# An antibody Fv around a proline loop

A proline sits in a short loop between two strands of a DUF4099 domain-containing protein from Bacteroidaceae, and both chains of the antibody Fv described here gather around it. All structures and binding changes below are predictions, based on how a model rates each variant's interface, and none is measured.

Target: MEQKNEHAFKEEQIDWNALAKAGIGREQLEQDGNLALLLQGRKTGIISLRLKTPVIDLATDATLRIVETPEGRPVVEINGIHSEEKQHN

Starting Fv: VH: QVQLVQSGAEVKKPGASVKVSCKASGYTFTSYVMHWVRQAPGQGLEWMGRIFPDSGKTKYAPRLQDRVTMTRDTSTSTVYMELSSLRSEDTAVYYCARLRNGPDSYWGQGTTVTVSS VL: DVVMTQSPLSLPVTLGQPASISCKSSQSLLLIDLKNYLNWFQQRPGQSPRRLIYEASNRDSGVPDRFSGSGSGTDFTLKISRVEAEDVGVYYCMQILKFPVTFGQGTRLEIK

A model of the two together, with the target as the first chain:
């Protein structure tokens, strides 16, 4: 019996506007398989984030995970990673 | 107007259990998470856990998770917190509260639970 | 657990003067939605806590405008522009981003 993709979260619960501001699009996450991981409540692979403003051009590597806050809201947690701490999967 | 009205004070012996009620009114009971917070005499606030009134789904503070149980009755708009195997250090005022990072936060009046031999 | 550290723990203040309370969290409370998951509460003697501030800087309904919150990430401040006698009590910060929900130790404000 195969393990099924049981979603802990729905796509509608994701704050896509917030992710887009960090340079993360839905299409990107779907194509690289990370959207399925997010909806299962699992940690994504390493994703490059880019925030570009008139003052700063910041790029960092991170993993994402949908978690439930104590008030019962699903939110996207971003955990930054030093360049030497890469996920090996 | 939102009200959270709690049951009255309790005096218990060590080893007993206590069940505190919190009756909600003035809003759609099943739409908001209910939290429990306690405060020992002269001490700060300690979060105990929360319950979703619509599903009954709970999550508890790790320190208390093997002794605390939260339930609800949607027909009476009431949540309950039960703490078992009471110790003297469980002496506290117990609050229900609607906590969130957003508007509309409310607290019950508190229930004093005294555990003494 | 996210540790919330308040300072000072005791704050004597002269009526009519400003007061300032610091709260520092061991982890950032700023999420990708640009909101800080930090609340401030007031507990008057013998009463239940009452929320003053949510999202670090938004005053709750019915809270006097002499109360204000500021800060982001890990460093937060509650200010009272002119302390009144009714402001006596204990003030707590609280994070509601991660389990378990945690509070600062409390700051006891008193009139000297």
């Amino acid at each position: 019996m195969e393990q099924k993709n049981e979603h802990a979260f729905k796509e509608e619960q994701i704050d896509w506007n917030a992710l887009a501001k960090a340079g993360i699009g839905r299409e990107q996450l779907e194509q690289d398989g990370n959207l399925a991981l997010l909806l299962q409540g699992r940690k994504t692979g390493i994703i490059s984030l880019r925030l570009k403003t008139p003052v700063i051009d910041l790029a960092t590597d991170a993993t994402l995970r949908i978690v439930e806050t104590p008030e019962g809201r699903p939110v996207v947690e971003i955990n930054g990673i030093h360049s030497e701490e890469k996920q090996h999967n | 107007q939102v009200q959270l009205v709690q049951s009255g004070a309790e005096v218990k012996k060590p080893g007993a259990s206590v069940k505190v009620s919190c009756k909600a009114s003035g809003y759609t009971f099943t739409s908001y998470v209910m939290h429990w917070v306690r405060q020992a005499p002269g001490q700060g606030l300690e979060w105990m856990g929360r319950i979703f009134p619509d599903s009954g789904k709970t999550k508890y503070a790790p320190r208390l998770q093997d002794r605390v149980t939260m339930t609800r009755d949607t027909s009476t708009s009431t949540v309950y917190m039960e703490l078992s195997s009471l110790r003297s250090e469980d002496t506290a005022v117990y609050y229900c509260a609607r906590l969130r990072n957003g508007p509309d936060s409310y607290w019950g009046q508190g229930t004093t639970v005294t555990v003494s031999s | 657990d996210v540790v919330m550290t308040q300072s000072p723990l005791s704050l004597p203040v002269t009526l009519g003067q400003p007061a300032s309370i610091s709260c520092k969290s061991s982890q950032s409370l700023l999420l990708i939605d640009l909101k800080n998951y930090l609340n401030w509460f007031q507990q008057r003697p013998g009463q239940s806590p009452r929320r003053l501030i949510y999202e670090a800087s938004n005053r709750d309904s019915g809270v006097p405008d002499r109360f204000s919150g500021s800060g982001s990430g890990t460093d937060f401040t509650l200010k009272i522009s002119r302390v009144e006698a009714e402001d006596v009590g204990v003030y707590y910060c609280m994070q509601i981003l991660k389990f378990p929900v945690t509070f600062g130790q409390g700051t006891r404000l008193e009139i000297k």

Numbering runs sequentially along each chain, without an antibody scheme. The target's Pro70 meets heavy-chain His35 and light-chain Ile96, Phe99 and Val101. Beside it, the heavy chain reaches target Glu68 and Glu71, while CDR-L1 lies against a neighboring strand and helix. Each mutant is compared with the parent, meaning the best design so far.

## CDR-L1 against the helix

Methionine in place of light-chain Ile32 is expected to reduce affinity. Isoleucine nestles among target Ala18, Leu19, Ala22 and Ile78, whereas the mutant cannot be placed on the target with confidence. This nonpolar patch may prefer a compact, branched side chain to a long, flexible one.

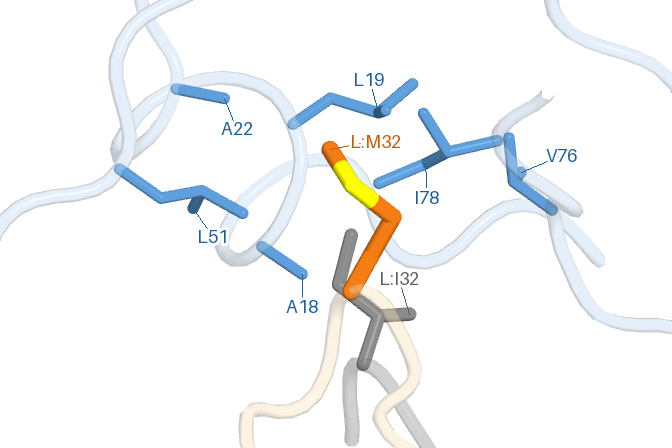
Methionine (new, orange) in place of light-chain Ile32 (old, gray), with target residues including Ala18, Leu19, Ala22 and Ile78 in blue. These views use one predicted model apiece and draw its polar contacts as dashes; the text counts only contacts that most of the models share.

## Around the Pro70 loop

Serine in place of heavy-chain Val33, together with leucine in place of heavy-chain Phe52, is expected to make a much stronger binder. Serine touches target Glu71 as valine does, and leucine rests on target Gly72, where phenylalanine has no consistent contact. Light-chain Leu31 also picks up target Val76. Smaller side chains may let the loop settle closer, though neither edit can be credited alone. Both carry forward.

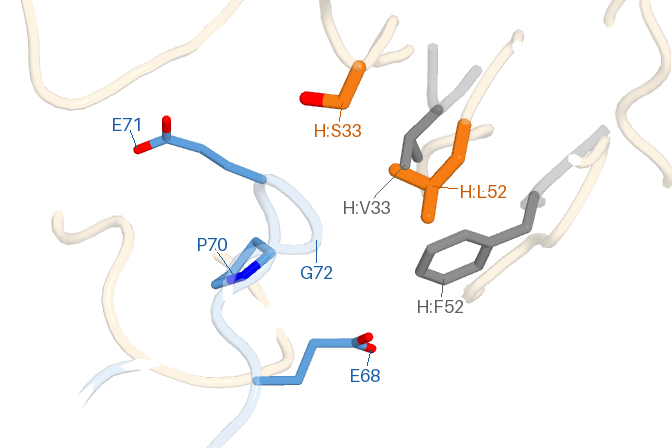
Serine and leucine in place of heavy-chain Val33 and Phe52, near target Pro70, Glu71 and Gly72.

With tyrosine in place of heavy-chain Leu52, the mutant underperforms in silico. Tyrosine keeps the contact with target Gly72 and adds hydrogen bonds to its backbone and to target Glu68, but heavy-chain Ser33 loses target Glu71. The ring may cost more in fit than its hydroxyl repays, and leucine stays.

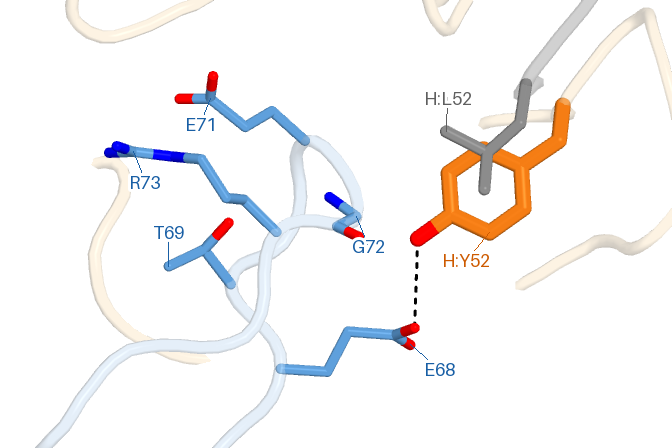
Tyrosine in place of heavy-chain Leu52, near target Glu68, Glu71 and Gly72.

Phenylalanine in place of heavy-chain Arg50 is strongly disfavored by the calculation. Arginine forms a salt bridge with target Glu68 and a hydrogen bond to the backbone of target Pro70, while phenylalanine only leans on the proline. Heavy-chain Lys57 takes over the salt bridge, which suggests that the backbone bond is the harder one to replace.

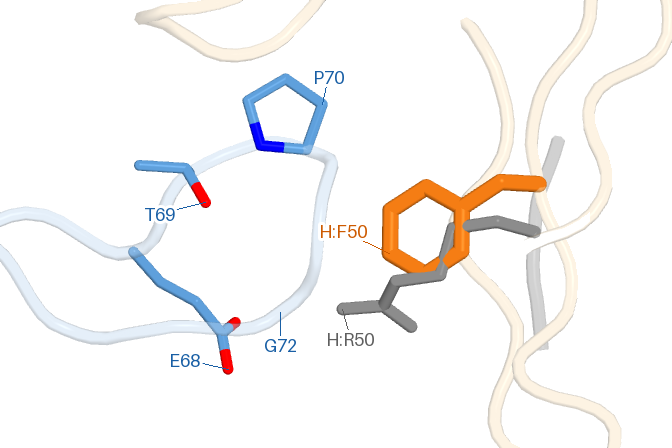
Phenylalanine in place of heavy-chain Arg50, near target Glu68 and Pro70.

A mutant with arginine in place of light-chain Ile96 and phenylalanine in place of light-chain Val101 is expected to be a far weaker binder. In the parent, both positions touch target Pro70, and Ile96 also meets target Glu71. The mutant has no reliable modelled arrangement. Added bulk or charge could disrupt the proline's seat, but the two effects cannot be separated.

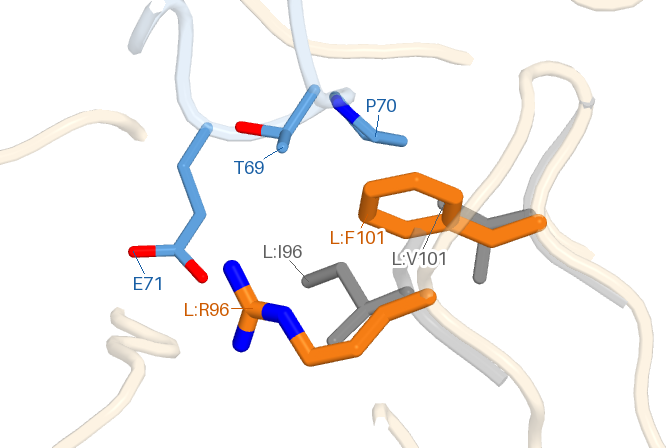
Arginine and phenylalanine in place of light-chain Ile96 and Val101, overlaid on the parent's pose near target Thr69, Pro70 and Glu71.

Methionine in place of heavy-chain Ser33 is expected to reduce affinity sharply. Serine lies against target Glu71, and with methionine the placement of the Fv becomes uncertain. There is probably little room here for a long side chain.

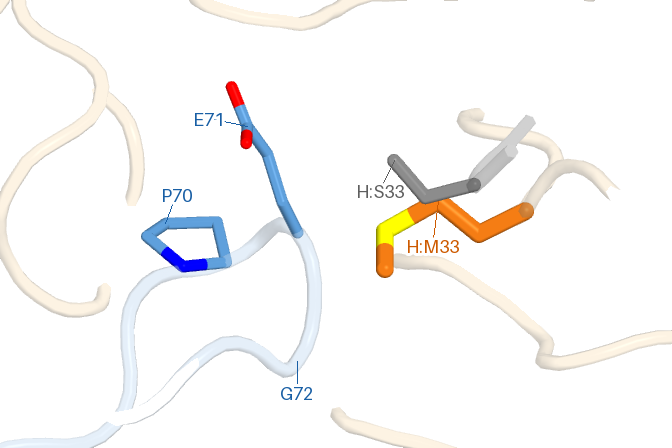
Methionine in place of heavy-chain Ser33, near target Pro70, Glu71 and Gly72.

## CDR-L1 along the strands

The calculation disfavors tyrosine in place of light-chain Leu31. Like leucine, tyrosine contacts target Val75 and Val76, and it adds a hydrogen bond to the Val76 backbone. However, light-chain Ile32 loses its packing against target Leu19, Ala22 and Val76, so the ring appears to dislodge its neighbor.

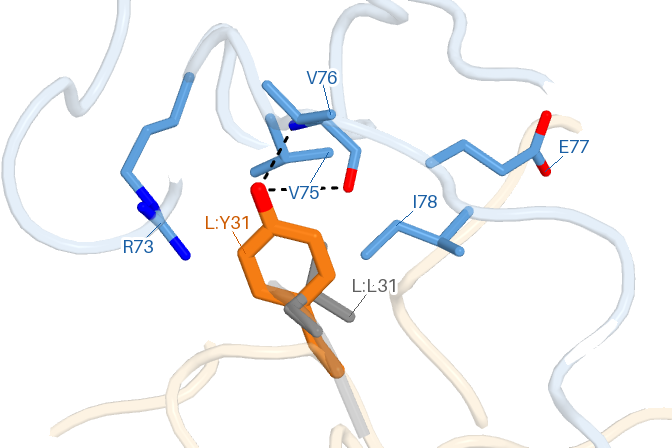
Tyrosine in place of light-chain Leu31, near target Val75 and Val76.

Pairing arginine in place of light-chain Leu31 with glutamine in place of light-chain Leu34 is expected to give a weaker binder. Arginine only grazes the strand, giving up leucine's hold on target Val75 and Val76. Glutamine keeps target Thr53 but trades target Leu51 for a hydrogen bond to the backbone of target Lys52. Lost nonpolar contact at either position could be responsible, and neither edit is kept.

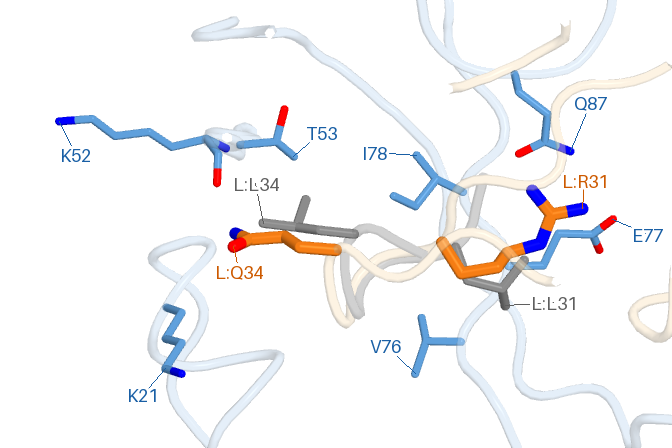
Arginine and glutamine in place of light-chain Leu31 and Leu34, near target Lys52, Thr53, Val76 and Glu77.

## CDR-H1 beside the proline

Phenylalanine in place of heavy-chain His35 leaves predicted affinity about the same. The new ring touches target Pro70, as histidine does, and also target Glu71. That gain may be offset as heavy-chain Leu52 loses target Gly72 and light-chain Ile96 loses the proline. The parent keeps histidine.

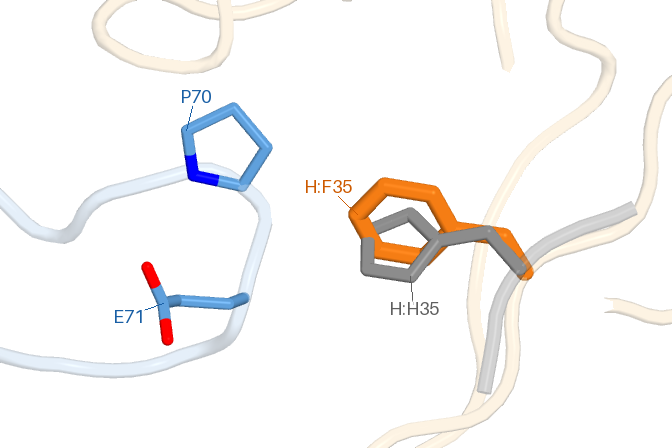
Phenylalanine in place of heavy-chain His35, near target Pro70 and Glu71.

## CDR-L1 between target Val75 and Leu51

Valine in place of light-chain Leu31 is expected to enhance affinity greatly. Valine keeps target Val75 and lets go of Val76, but its surroundings gain. Light-chain Leu30 now lies against target Ile78 and forms a backbone-to-backbone hydrogen bond with it, and light-chain Tyr37 meets target Thr69. The short, beta-branched residue plausibly helps CDR-L1 line up with the strand.

Meanwhile, light-chain Ile32 loses target Ala22 and heavy-chain Arg50 loses its salt bridge to target Glu68, so that bridge seems dispensable. This mutant becomes the parent.

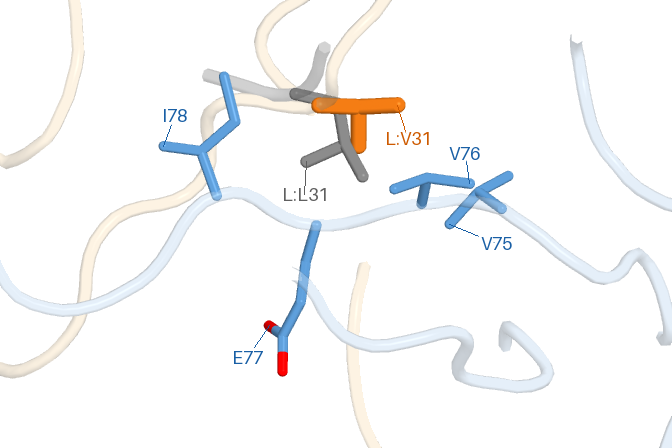
Valine in place of light-chain Leu31, near target Val75, Val76 and Ile78.

The mutant with glycine in place of light-chain Leu34 outperforms this parent in silico. Glycine hardly reaches target Leu51, which the leucine covers, but light-chain Leu30 takes up that contact and light-chain Ile32 regains target Ala22. Light-chain Asp33 also no longer sits close to the like-charged target Asp15. Glycine may give the loop freedom to seat better, and it carries forward.

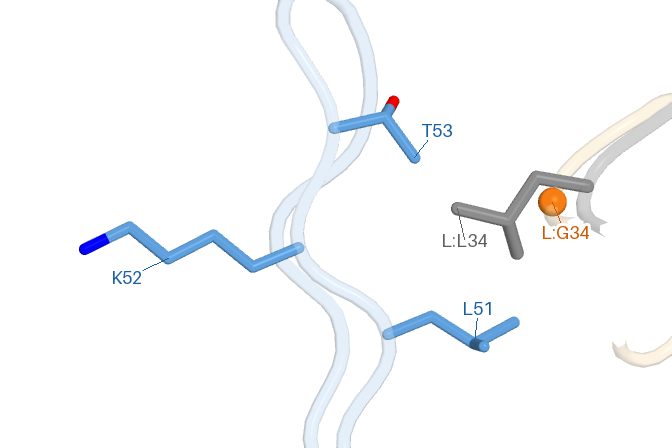
Glycine in place of light-chain Leu34, near target Leu51, Lys52 and Thr53.

Isoleucine in place of light-chain Val31, combined with tryptophan in place of light-chain Ile32, is heavily disfavored by the calculation. Position 31 still touches target Val75. Tryptophan contacts target Leu51, Val76 and Ile78, but lacks Ile32's helix contacts and its backbone hydrogen bond with Val76. The Fv shifts, and light-chain Leu30 loses target Leu51 and Ile78.

A new hydrogen bond from heavy-chain Ser33 to the target Glu71 backbone and a salt bridge from light-chain Asp33 to target Arg73 do not compensate. Tryptophan's bulk is a plausible cause, although neither edit is tested alone.

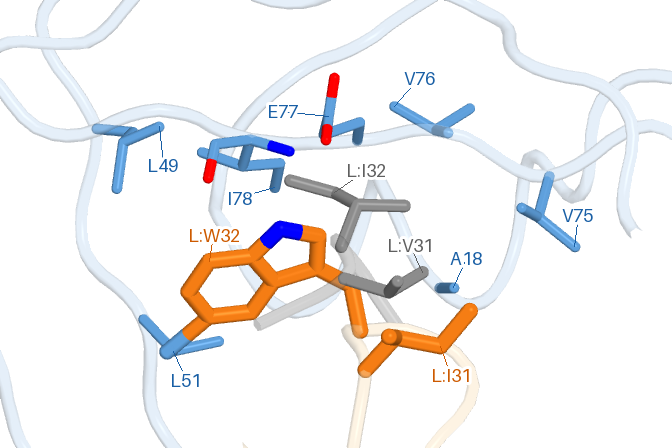
Isoleucine and tryptophan in place of light-chain Val31 and Ile32, near target Ala18, Leu51, Val75, Val76 and Ile78.

## CDR-L3 and CDR-H2 flanking the loop

With asparagine in place of light-chain Val101, the Fv is expected to be a weaker binder. Valine sits against target Pro70, whereas asparagine only brushes it. Although heavy-chain Leu52 gains target Glu71, a polar amide seems a poorer partner for the proline's nonpolar ring.

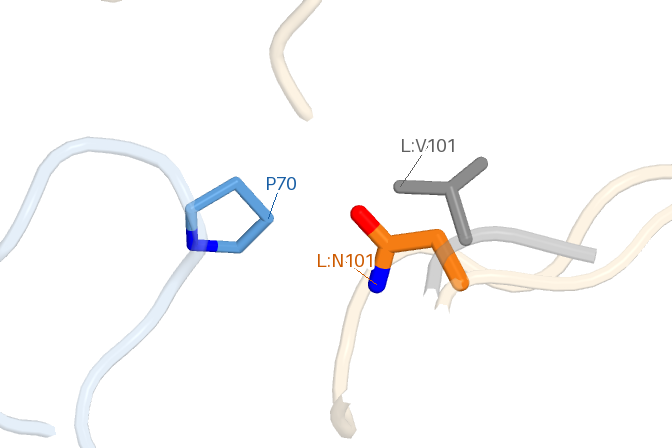
Asparagine in place of light-chain Val101, near target Pro70.

Tryptophan in place of light-chain Phe99 roughly matches the parent in silico. Phenylalanine covers target Thr69 and Pro70, while tryptophan merely skims the proline. The contacts do not explain why this costs so little, and phenylalanine stays.

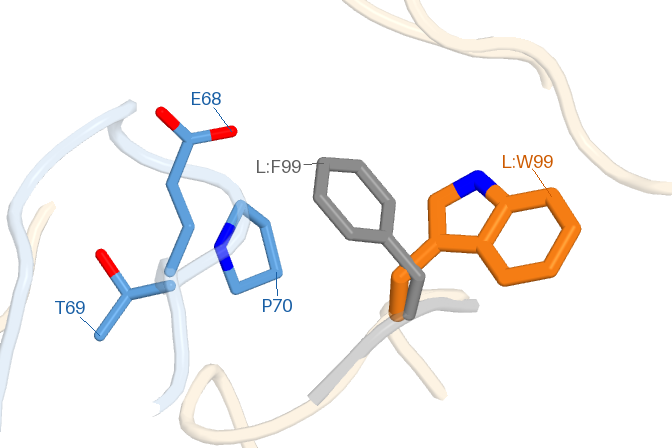
Tryptophan in place of light-chain Phe99, near target Glu68, Thr69 and Pro70.

The calculation is largely indifferent to glutamate in place of heavy-chain Leu52. Most of the contact with target Gly72 disappears, which suggests that it contributes little. The parent retains leucine.

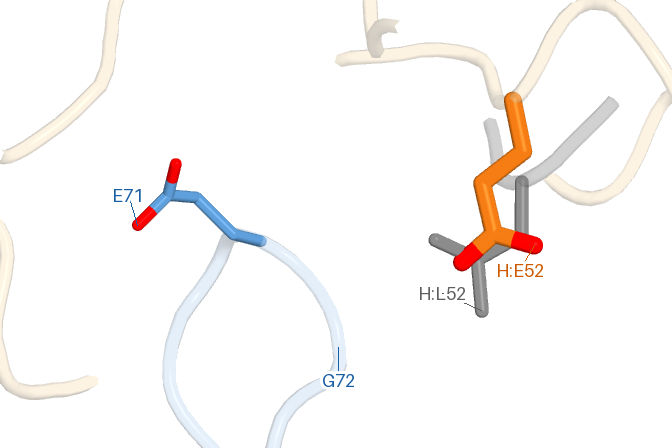
Glutamate in place of heavy-chain Leu52, near target Glu71 and Gly72.

## The whole interface

The best design of the series carries heavy-chain Ser33 and Leu52 with light-chain Val31 and Gly34. Its interface is modelled with confidence, and it is expected to be a much stronger binder than the starting Fv.

Final Fv: VH: QVQLVQSGAEVKKPGASVKVSCKASGYTFTSYSMHWVRQAPGQGLEWMGRILPDSGKTKYAPRLQDRVTMTRDTSTSTVYMELSSLRSEDTAVYYCARLRNGPDSYWGQGTTVTVSS VL: DVVMTQSPLSLPVTLGQPASISCKSSQSLLVIDGKNYLNWFQQRPGQSPRRLIYEASNRDSGVPDRFSGSGSGTDFTLKISRVEAEDVGVYYCMQILKFPVTFGQGTRLEIK

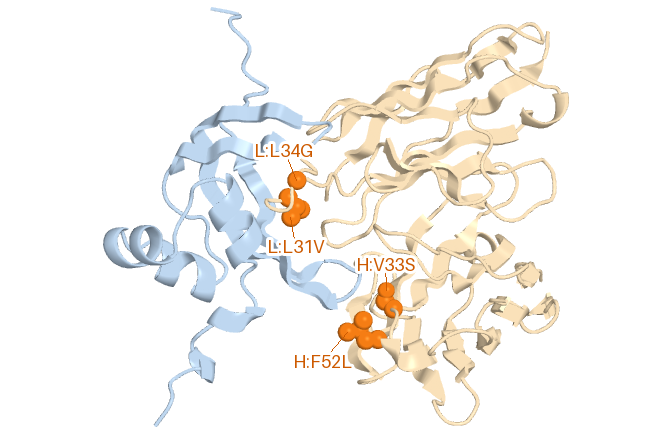
The final complex, with the target in pale blue, the Fv in pale orange and side chains that differ from the start as orange spheres.

Around target Pro70, the predictions favor a nonpolar seat that includes light-chain Ile96 and Val101, with heavy-chain Arg50 hydrogen bonding to the proline's backbone. Target Glu71 is met by heavy-chain Arg100, Asn101 and a small residue at heavy-chain position 33. There is some latitude at heavy-chain 35 and light-chain 99, which each accept another ring, and at heavy-chain 52, which accepts leucine or glutamate.

Along the target's strand and helix, the predictions favor light-chain valine at 31, isoleucine at 32 and glycine at 34, with the CDR-L1 backbone hydrogen bonded to target Val76 and Ile78. They disfavor long or bulky side chains at heavy-chain 33 and light-chain 31 and 32, tyrosine at heavy-chain 52, phenylalanine at heavy-chain 50 and a polar amide at light-chain 101. On this target, they tend to reward a side chain that lets its neighbors fit over one that adds a hydrogen bond at their expense.